Target, an RNA pyrophosphohydrolase from a Rickettsiales bacterium: MVSNSYRKGVGIFLISDKKKVWVGKRLDSDKYWQMPQGGIDTSETELQAMKRELKEETGIDNVKVLCSTKDWLKYDLPLNLRKKTWKGKYVGQLQKWYACEFLGRDSDIKLDTFNPEFKEWKWVEPQTITENVIPFKKNMYVELLENFKKYYT

Starting design, a 71-residue minibinder: DEDEQLLVVLHDHRAPLHLQRAYRRRYLRKRAARRRLAASGGGSPADAAEIRRLDREMDAVMRRVKAYFAQ

Structure prediction before any mutation:
Amino acid sequence: MVSNSYRKGVGIFLISDKKKVWVGKRLDSDKYWQMPQGGIDTSETELQAMKRELKEETGIDNVKVLCSTKDWLKYDLPLNLRKKTWKGKYVGQLQKWYACEFLGRDSDIKLDTFNPEFKEWKWVEPQTITENVIPFKKNMYVELLENFKKYYT
Amino acid sequence: DEDEQLLVVLHDHRAPLHLQRAYRRRYLRKRAARRRLAASGGGSPADAAEIRRLDREMDAVMRRVKAYFAQ
Repeated sequence: MVSNSYRKGVGIFLISDKKKVWVGKRLDSDKYWQMPQGGIDTSETELQAMKRELKEETGIDNVKVLCSTKDWLKYDLPLNLRKKTWKGKYVGQLQKWYACEFLGRDSDIKLDTFNPEFKEWKWVEPQTITENVIPFKKNMYVELLENFKKYYT
Repeated sequence: DEDEQLLVVLHDHRAPLHLQRAYRRRYLRKRAARRRLAASGGGSPADAAEIRRLDREMDAVMRRVKAYFAQ
């Protein structure tokens, strides 16, 4: 039985005062870097989920929300991965993304949280965020660059 | 690398933590065995056998993941 469900989540496009974007190297990977993201819990709003995930994954809470995406962005799992995982539950994710301005200092960033997600982090040129993200998220990251262009140019 | 992408998928779609850890342990052992086999020019039967065993074990973990999400 094949599931047509999407897991709902949020993501954070975090921009420094120098117009760089935050990426972290996944703890579960030797090579994949990504922006912070996570699911929405049953009892929280999308904005609450965004703030919680950002704090949990990076220790950051000192931000200004600039914008959110109007519609859900989507990624699909490729067929070869879907066949190996779960045919009937999730086919991908739907995510609301928030562009946020970082108002803190780099010393505020802490990856050794209760449930760590990243083992390294860096500020990168915005257009490079697509170079090391897991391939099935690449098109979503291209859309994020277009949606949030005015905030980093 | 499909094995690494599956590890990411298990995390991002909230497979049970014990299944994530079971998959990760075997992935890491397989990666190490593959590196040893490459360093020997493909001439390590023990490492090749270990890779095949770990593939079977990782498939078994994935069957448990499928069963979890099917309920």

The site on the target has a largely nonpolar patch, formed by L77, L81, W86, Y90, I134 and F136. Nearby lie the target's basic R7, R26 and K137, and a loop bearing the acidic D28 and D30. The binder lays its first helix across this site, while its second reaches the acidic loop and its third rests against the target around W86.

The structures and binding outcomes described here are computational estimates, and none has been measured. Each round adds mutations to the baseline, the best design so far, which stays in place unless a variant improves on it.

## Round 1

Q: The binder's H13, in helix 1, packs against target L77, W86, G92 and Q93. Its F69, in helix 3, rests on target W86 and K89, and its terminal D1 grazes target K31 and Y32. What follows from D1E, H13F and F69R?

A: The combination is predicted to be advantageous and becomes the baseline. F13 keeps the histidine's partners and adds target R7, Y75 and Y90, while E1 remains peripheral and R69 makes no lasting contact. A nonpolar ring in this aromatic pocket is the likeliest source of the gain, though it is not tested alone.

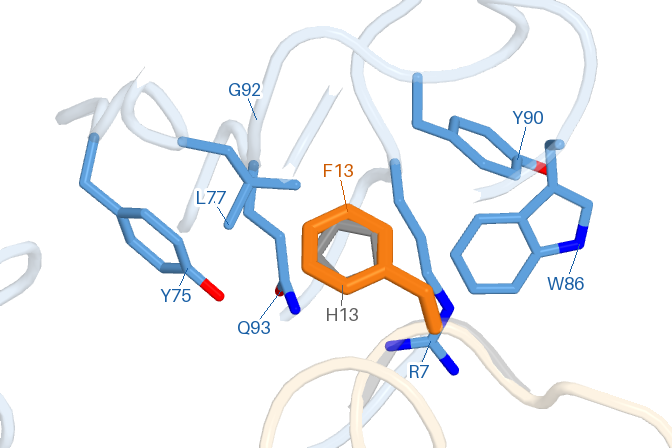
H13F, with the old side chain in gray, the new one in orange, and target residues including L77, W86 and Y90 in blue. The close-ups each come from a single predicted structure, whose polar contacts are dashed; the text goes by what most predictions agree on, which may be fewer bonds.

## Round 2

Q: Binder E2 hydrogen-bonds to target N80 and forms a salt bridge with target K84. Binder R14, in the loop after helix 1, lies against target R7, and R31 in helix 2 pairs with target D30. How do E2Y, R14V and R31S fare?

A: They are predicted to be severely damaging. The variant cannot be placed reliably on the target, so its contacts are unknown. Removing two salt bridges at once may be responsible.

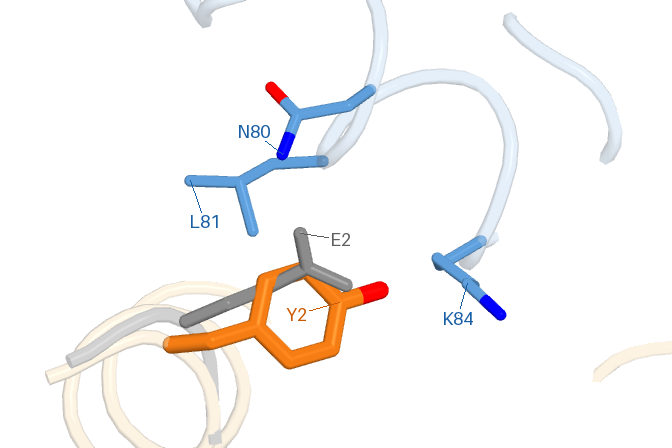
E2Y beside target N80, L81 and K84.

## Round 3

Q: In helix 1, Q5 hydrogen-bonds to target Y32 and packs against Y32, L81 and I134. Binder V8 touches target R26 and I134, and binder E2 engages target N80 and K84. What do E2D, Q5D and V8S do?

A: The predicted effect is strongly damaging. D2 keeps both interactions, but D5 no longer packs against target Y32 and S8 loses target I134. A charge and a small hydroxyl group probably suit this nonpolar surface poorly.

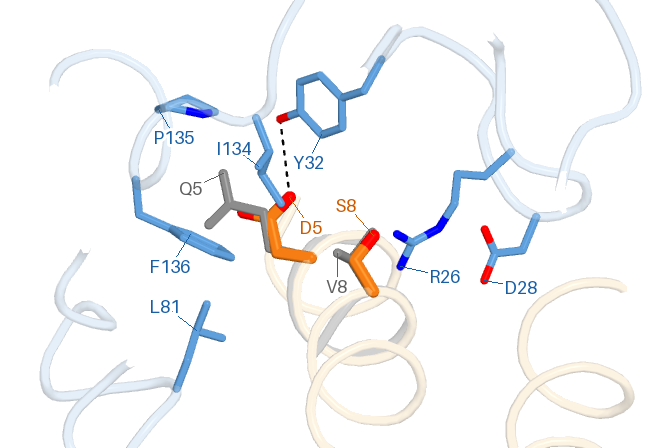
Q5D and V8S near target R26, Y32, L81 and I134.

## Round 4

Q: Binder F13 occupies the pocket lined by target Y75, L77, W86 and Y90, while D59 in helix 3 has no regular partner on the target. What comes of F13Q and D59T?

A: This pair is predicted to be highly damaging. Q13 only skims the pocket, and T59 stays off the interface. The likely cause is that a polar amide cannot replace the ring's packing.

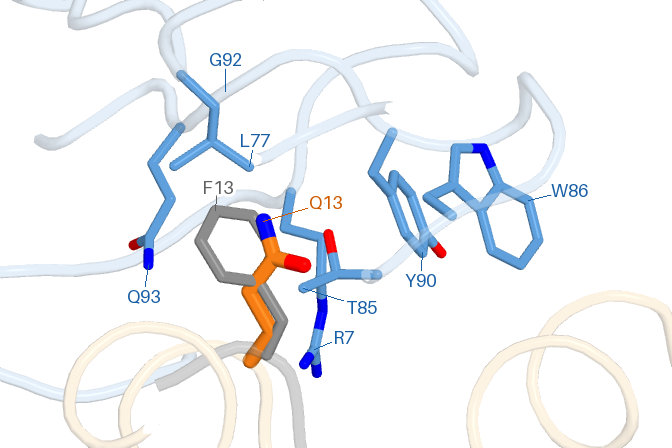
F13Q with target L77, W86, Y90 and Q93.

## Round 5

Q: F13M puts a flexible, nonpolar side chain in that same pocket. It comes with R24I in helix 2, where the arginine just brushes target L27. How does the design respond?

A: The mutations are predicted to be damaging. M13 retains the ring's partners except target R7, I24 makes no consistent contact, and binder V65 leaves target T85. The smaller penalty than in round 4 suggests that nonpolar character matters at position 13, with a flat ring fitting best.

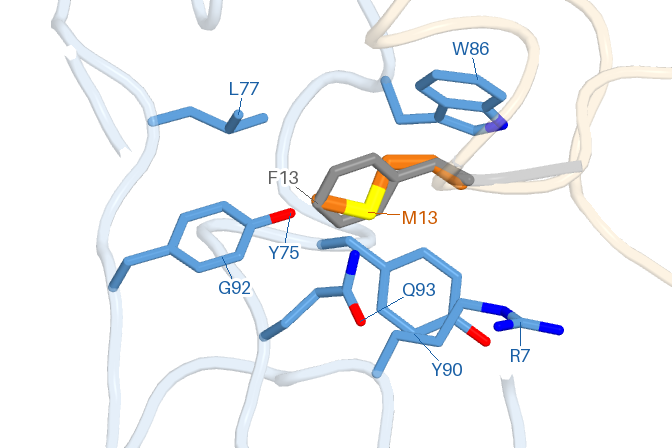
F13M among target Y75, L77, W86 and Y90.

## Round 6

Q: In helix 1, E4 hydrogen-bonds to target S29 and the D30 backbone, and H11 to target E117. Binder E1 lightly touches target K31 and Y32. What is the effect of E1I, E4P and H11E?

A: Together they are predicted to be very damaging. I1 loses contact, P4 packs against target K31 and Y32 without the hydrogen bonds, and E11 pairs with target R26 close to the acidic D28 and E117. Binder E2 and Q5 also lose polar contacts, hinting that proline disturbs the start of the helix.

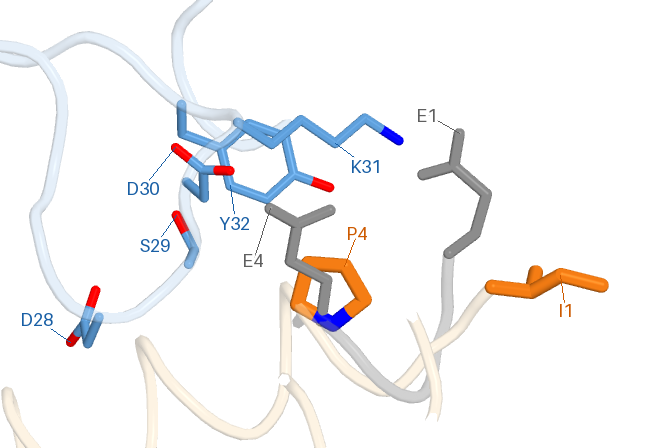
E4P and E1I alongside target S29, D30, K31 and Y32.

## Round 7

Q: In helix 2, Y27 grazes target D30 and R35 forms a salt bridge with it. Binder D59 is off the interface. Where do Y27K, R35N and D59Q lead?

A: The set is predicted to be severely damaging, and no dependable binding arrangement emerges. Losing the R35 salt bridge may contribute, but the old contacts scarcely explain so large an effect.

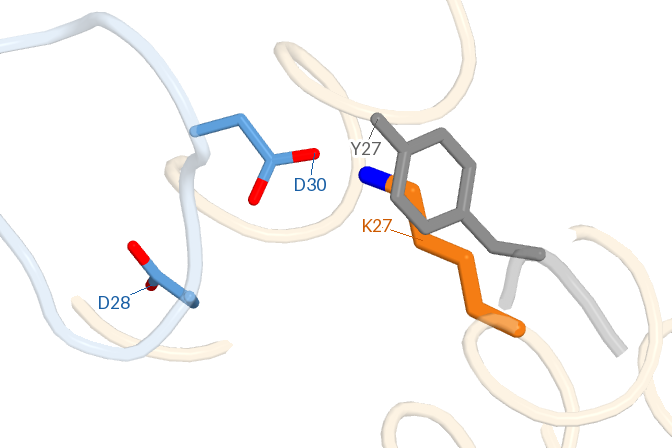
Y27K near target D28 and D30.

## Round 8

Q: Binder E4 hydrogen-bonds to the acidic loop while sitting near the like charge of target D30. Binder R14 similarly faces the positive target R7. What happens with E4Y and R14N?

A: The pair is predicted to be tolerated, performing about as well as the baseline, and is not carried forward. Y4 hydrogen-bonds to target R26 and packs against D28, S29, Y32 and I134, while N14 hardly reaches target R7. Any gains may be offset by binder Q5 losing target Y32 and binder R31 losing its salt bridge.

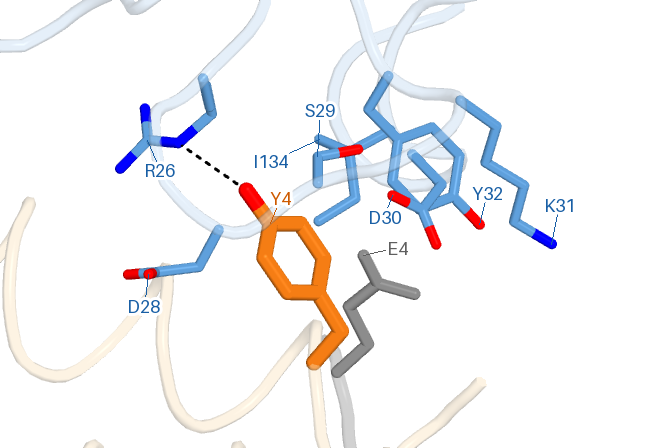
E4Y with target R26, D28, S29, Y32 and I134.

## Round 9

Q: On helix 1, L6 meets target L81 and K84, and V9 meets target L77, W86 and F136. L17 in helix 2 has no stable contact. How do L6I, V9L and L17R turn out?

A: They are predicted to be strongly damaging. I6 nearly loses its partners, L9 trades target W86 for L81 and T85, and R17 only brushes target N115. The nonpolar patch appears sensitive to shape, so even conservative mutations can be costly.

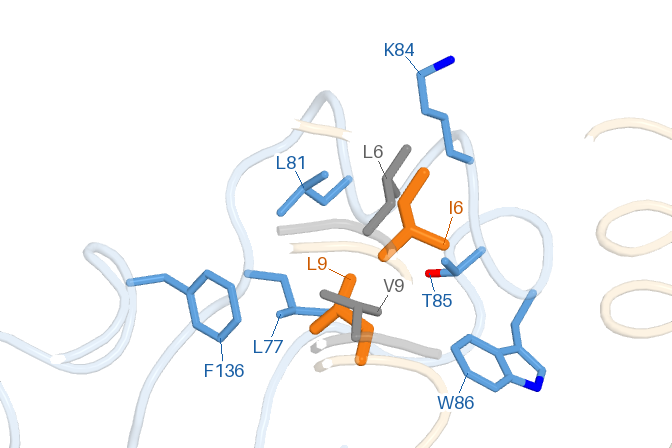
V9L and L6I against target L77, L81, K84, W86 and F136.

## Round 10

Q: D12 in helix 1 forms salt bridges with target R26 and K137. Binder E4 hydrogen-bonds to the acidic loop, and binder L7 skims target D28. What results from E4D, L7M and D12S?

A: A highly damaging outcome is predicted. S12 keeps only a backbone hydrogen bond to target R7. D4 exchanges its hydrogen bonds for a salt bridge with target K31, and M7 packs against target D28. These additions probably cannot repay the loss of an acid between two basic residues.

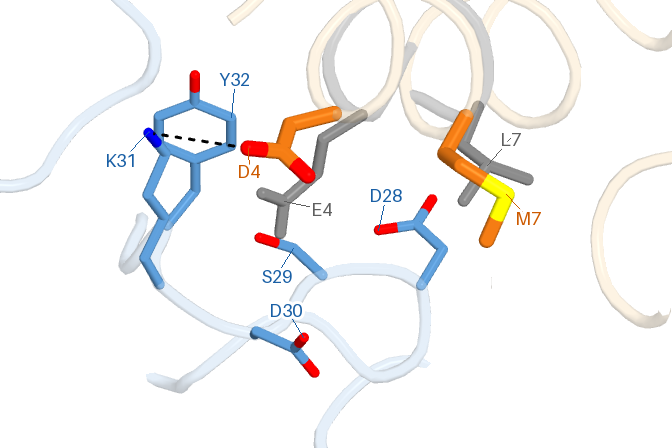
E4D and L7M beside target D28, S29, K31 and Y32.

## Round 11

Q: In helix 3, M62 and K66 both lean on target K84, and K66 shares a backbone hydrogen bond with target K87. What do M62K and K66V bring?

A: This change is predicted to be damaging. K62 makes only glancing contact with target K84, and V66 touches target K87 without the hydrogen bond. A positive charge near K84 may be unfavorable, as may valine's low preference for helices.

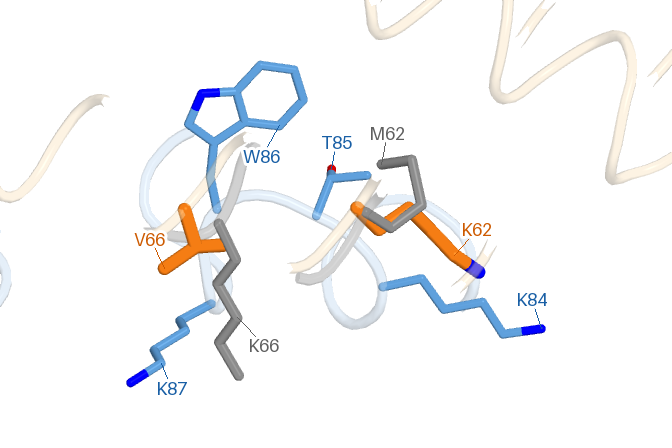
K66V and M62K near target K84 and K87, with the old binder laid onto the new pose.

## Round 12

Q: Binder H11 hydrogen-bonds to target E117, and binder R14 sits against target R7. What if H11D and R14E make both acidic?

A: The result is predicted to be severely damaging, with no trustworthy placement of the binder. One might expect E14 to attract target R7, but there are no reliable contacts to show what happens or which mutation is responsible.

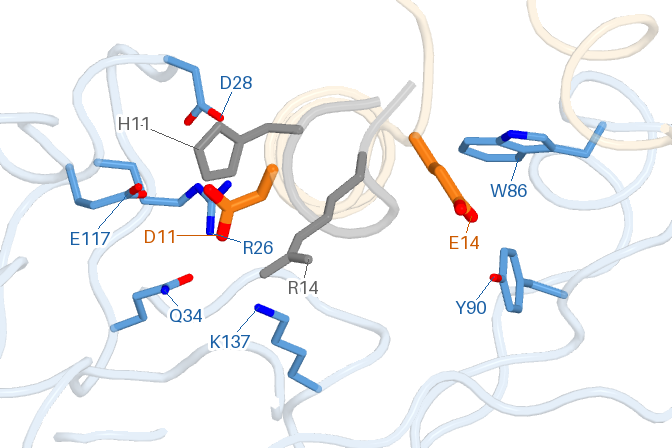
H11D and R14E near target R26, D28 and E117, with the variant laid onto the earlier design's pose.

## Round 13

Q: In the binder's loop, R14 touches target R7 and A15 touches target W86. V65 in helix 3 rests on target T85. How do R14Y, A15G and V65A compare with the baseline?

A: They are predicted to be very damaging. Y14 settles against target T85 and Y90, G15 and A65 lose their contacts, and binder F13 parts from target W86. Trimming two supports while adding a bulky ring may shift the binder in the site.

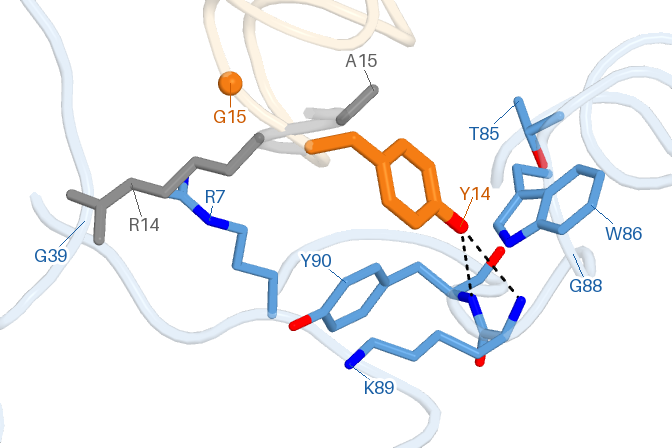
R14Y and A15G with target R7, T85, W86 and Y90.

## Round 14

Q: Binder L6 packs against target L81 and K84, and binder H11 hydrogen-bonds to target E117. What is expected of L6I with H11Y?

A: The pair is predicted to be damaging. Y11 touches target E117 without a hydrogen bond, and I6 again loosens its contacts. That repeat of round 9 suggests that isoleucine, which branches closer to the backbone, reaches this surface less well than leucine.

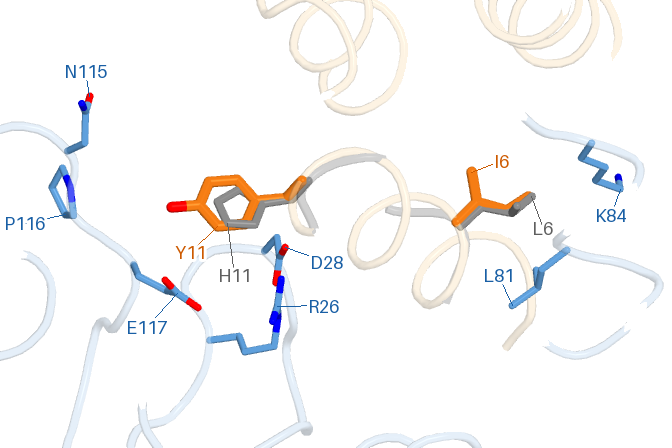
H11Y and L6I near target E117, L81 and K84.

## Round 15

Q: Binder E2 engages target N80 and K84, binder D12 bridges target R26 and K137, and binder M62 lies on target K84. How do E2F, D12E and M62P play out?

A: Overall they are predicted to be damaging. E12 keeps both salt bridges and adds hydrogen bonds to target Y75 and Q93. F2 swaps polar interactions for packing, and P62 still touches target K84. The cost may come from the lost E2 interactions or from proline within helix 3, leaving the effect of E12 unresolved.

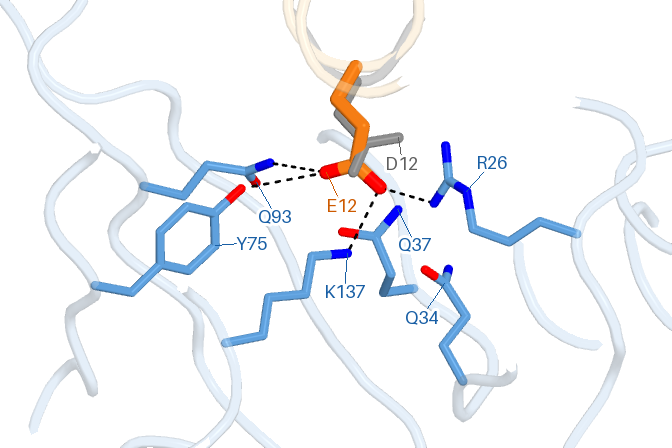
D12E among target R26, Y75, Q93 and K137.

## Round 16

Q: Binder H11 hydrogen-bonds to target E117, while R69 in helix 3 has no lasting partner. What follows from H11E and R69F?

A: These mutations are predicted to be advantageous, and both enter the baseline. E11 forms a salt bridge with target R26, despite the nearby target D28, and F69 regains its packing against target W86 and K89. Either could supply the gain. The result also suggests that the other mutations in round 6 caused that setback, and that round 1 improved in spite of F69R.

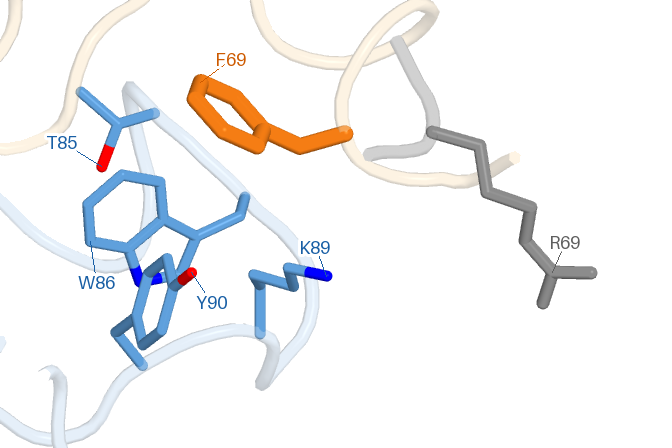
R69F beside target T85, W86, K89 and Y90.

## Round 17

Q: In this baseline, binder E1 forms a salt bridge with target K31, and binder R14 remains near target R7. What do E1D and R14Q change?

A: They are predicted to be tolerated, with little net difference, so the baseline stands. D1 loses the salt bridge, while Q14 hydrogen-bonds to target R7 and packs against it. The two effects may cancel, or both may be small.

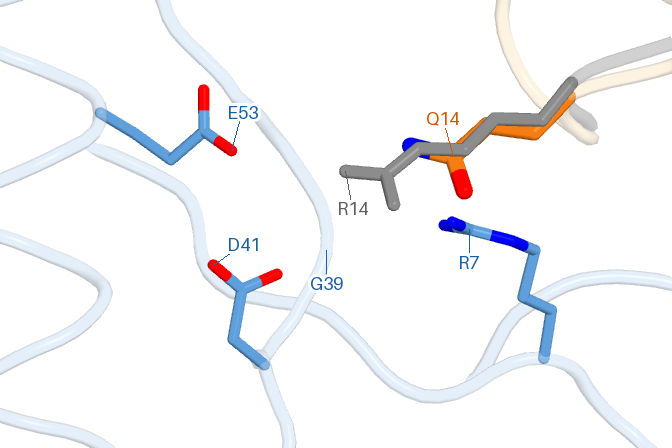
R14Q with target R7, G39, D41 and E53.

## Round 18

Q: Binder E1 pairs with target K31, binder D12 with target R26 and K137, and binder R31 with target D30. How does the design fare with E1Y, D12K and R31N?

A: The predicted effect is severely damaging, and the binder finds no convincing position. All three mutations remove salt-bridge partners, and K12 would probably be repelled by the basic residues that the aspartate attracts.

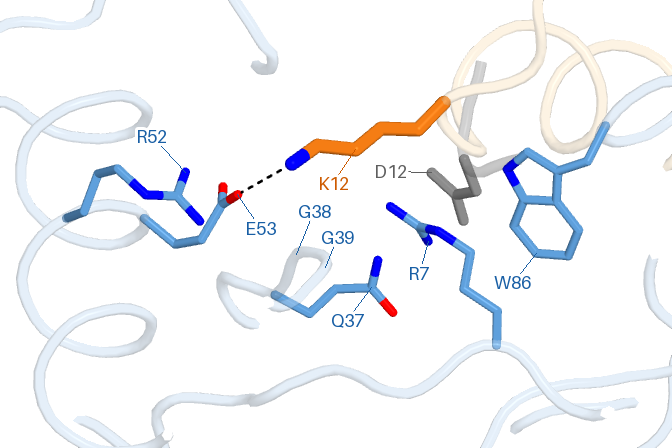
D12K shown with target R7, Q37, E53 and W86.

## Round 19

Q: L28 in helix 2 touches target D28, and F69 in helix 3 covers target W86 and K89. What comes of L28A and F69M?

A: The pair is predicted to be damaging. A28 no longer reaches the target, and M69 contacts target W86 and Y90 but not K89. Lost leucine packing, the missing aromatic ring, or both could account for it.

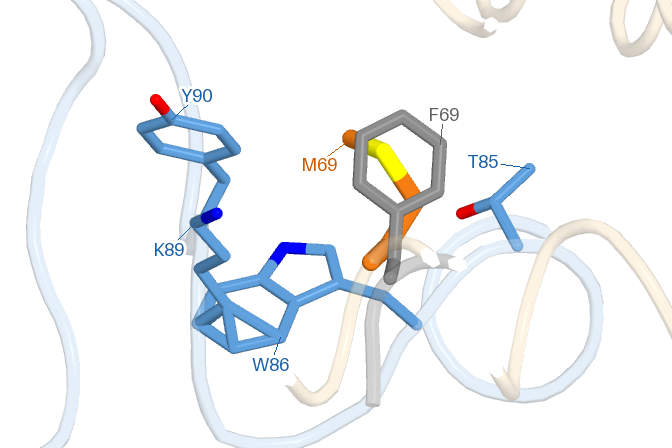
F69M near target W86, K89 and Y90.

## What this target wants from a binder

The best design overall is the baseline from round 16: EEDEQLLVVLEDFRAPLHLQRAYRRRYLRKRAARRRLAASGGGSPADAAEIRRLDREMDAVMRRVKAYFAQ

It differs from the start by D1E, H11E and H13F, with position 69 back at phenylalanine. It is predicted to be far better than the starting design, although confidence in its modelled interface is only moderate.

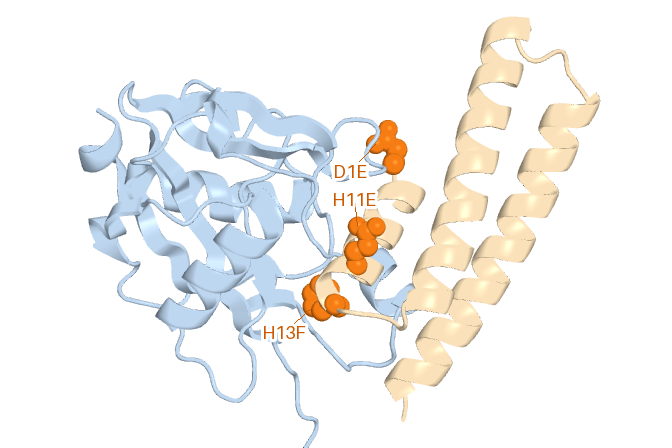
The final complex, with the target in pale blue, the binder in pale orange, and side chains that differ from the start as orange spheres.

Because every round combines mutations, preferences at single positions are inferences. The predictions favor a closely fitted nonpolar face on helix 1. Phenylalanine at binder position 13 suits the pocket around target L77, W86 and Y90, supported by binder L6, V8 and V9 and a neutral Q5. From helix 3, M62, V65, K66 and an aromatic F69 extend the packing over target K84, T85 and W86.

Around that core, the predictions favor complementary charges. Binder position 12 calls for an acid facing target R26 and K137, with glutamates at 11 and 2 meeting target R26 and K84, respectively. Binder R31 and R35 pair with target D30. There is some latitude at binder position 1 for aspartate, at 4 for tyrosine, and at 14 for asparagine or glutamine.

The predictions disfavor designs that put small or polar side chains on the nonpolar face, alter the branching at positions 6 and 9, remove or reverse the charge at 12, introduce proline into the contacting helices, or give up several salt bridges at once.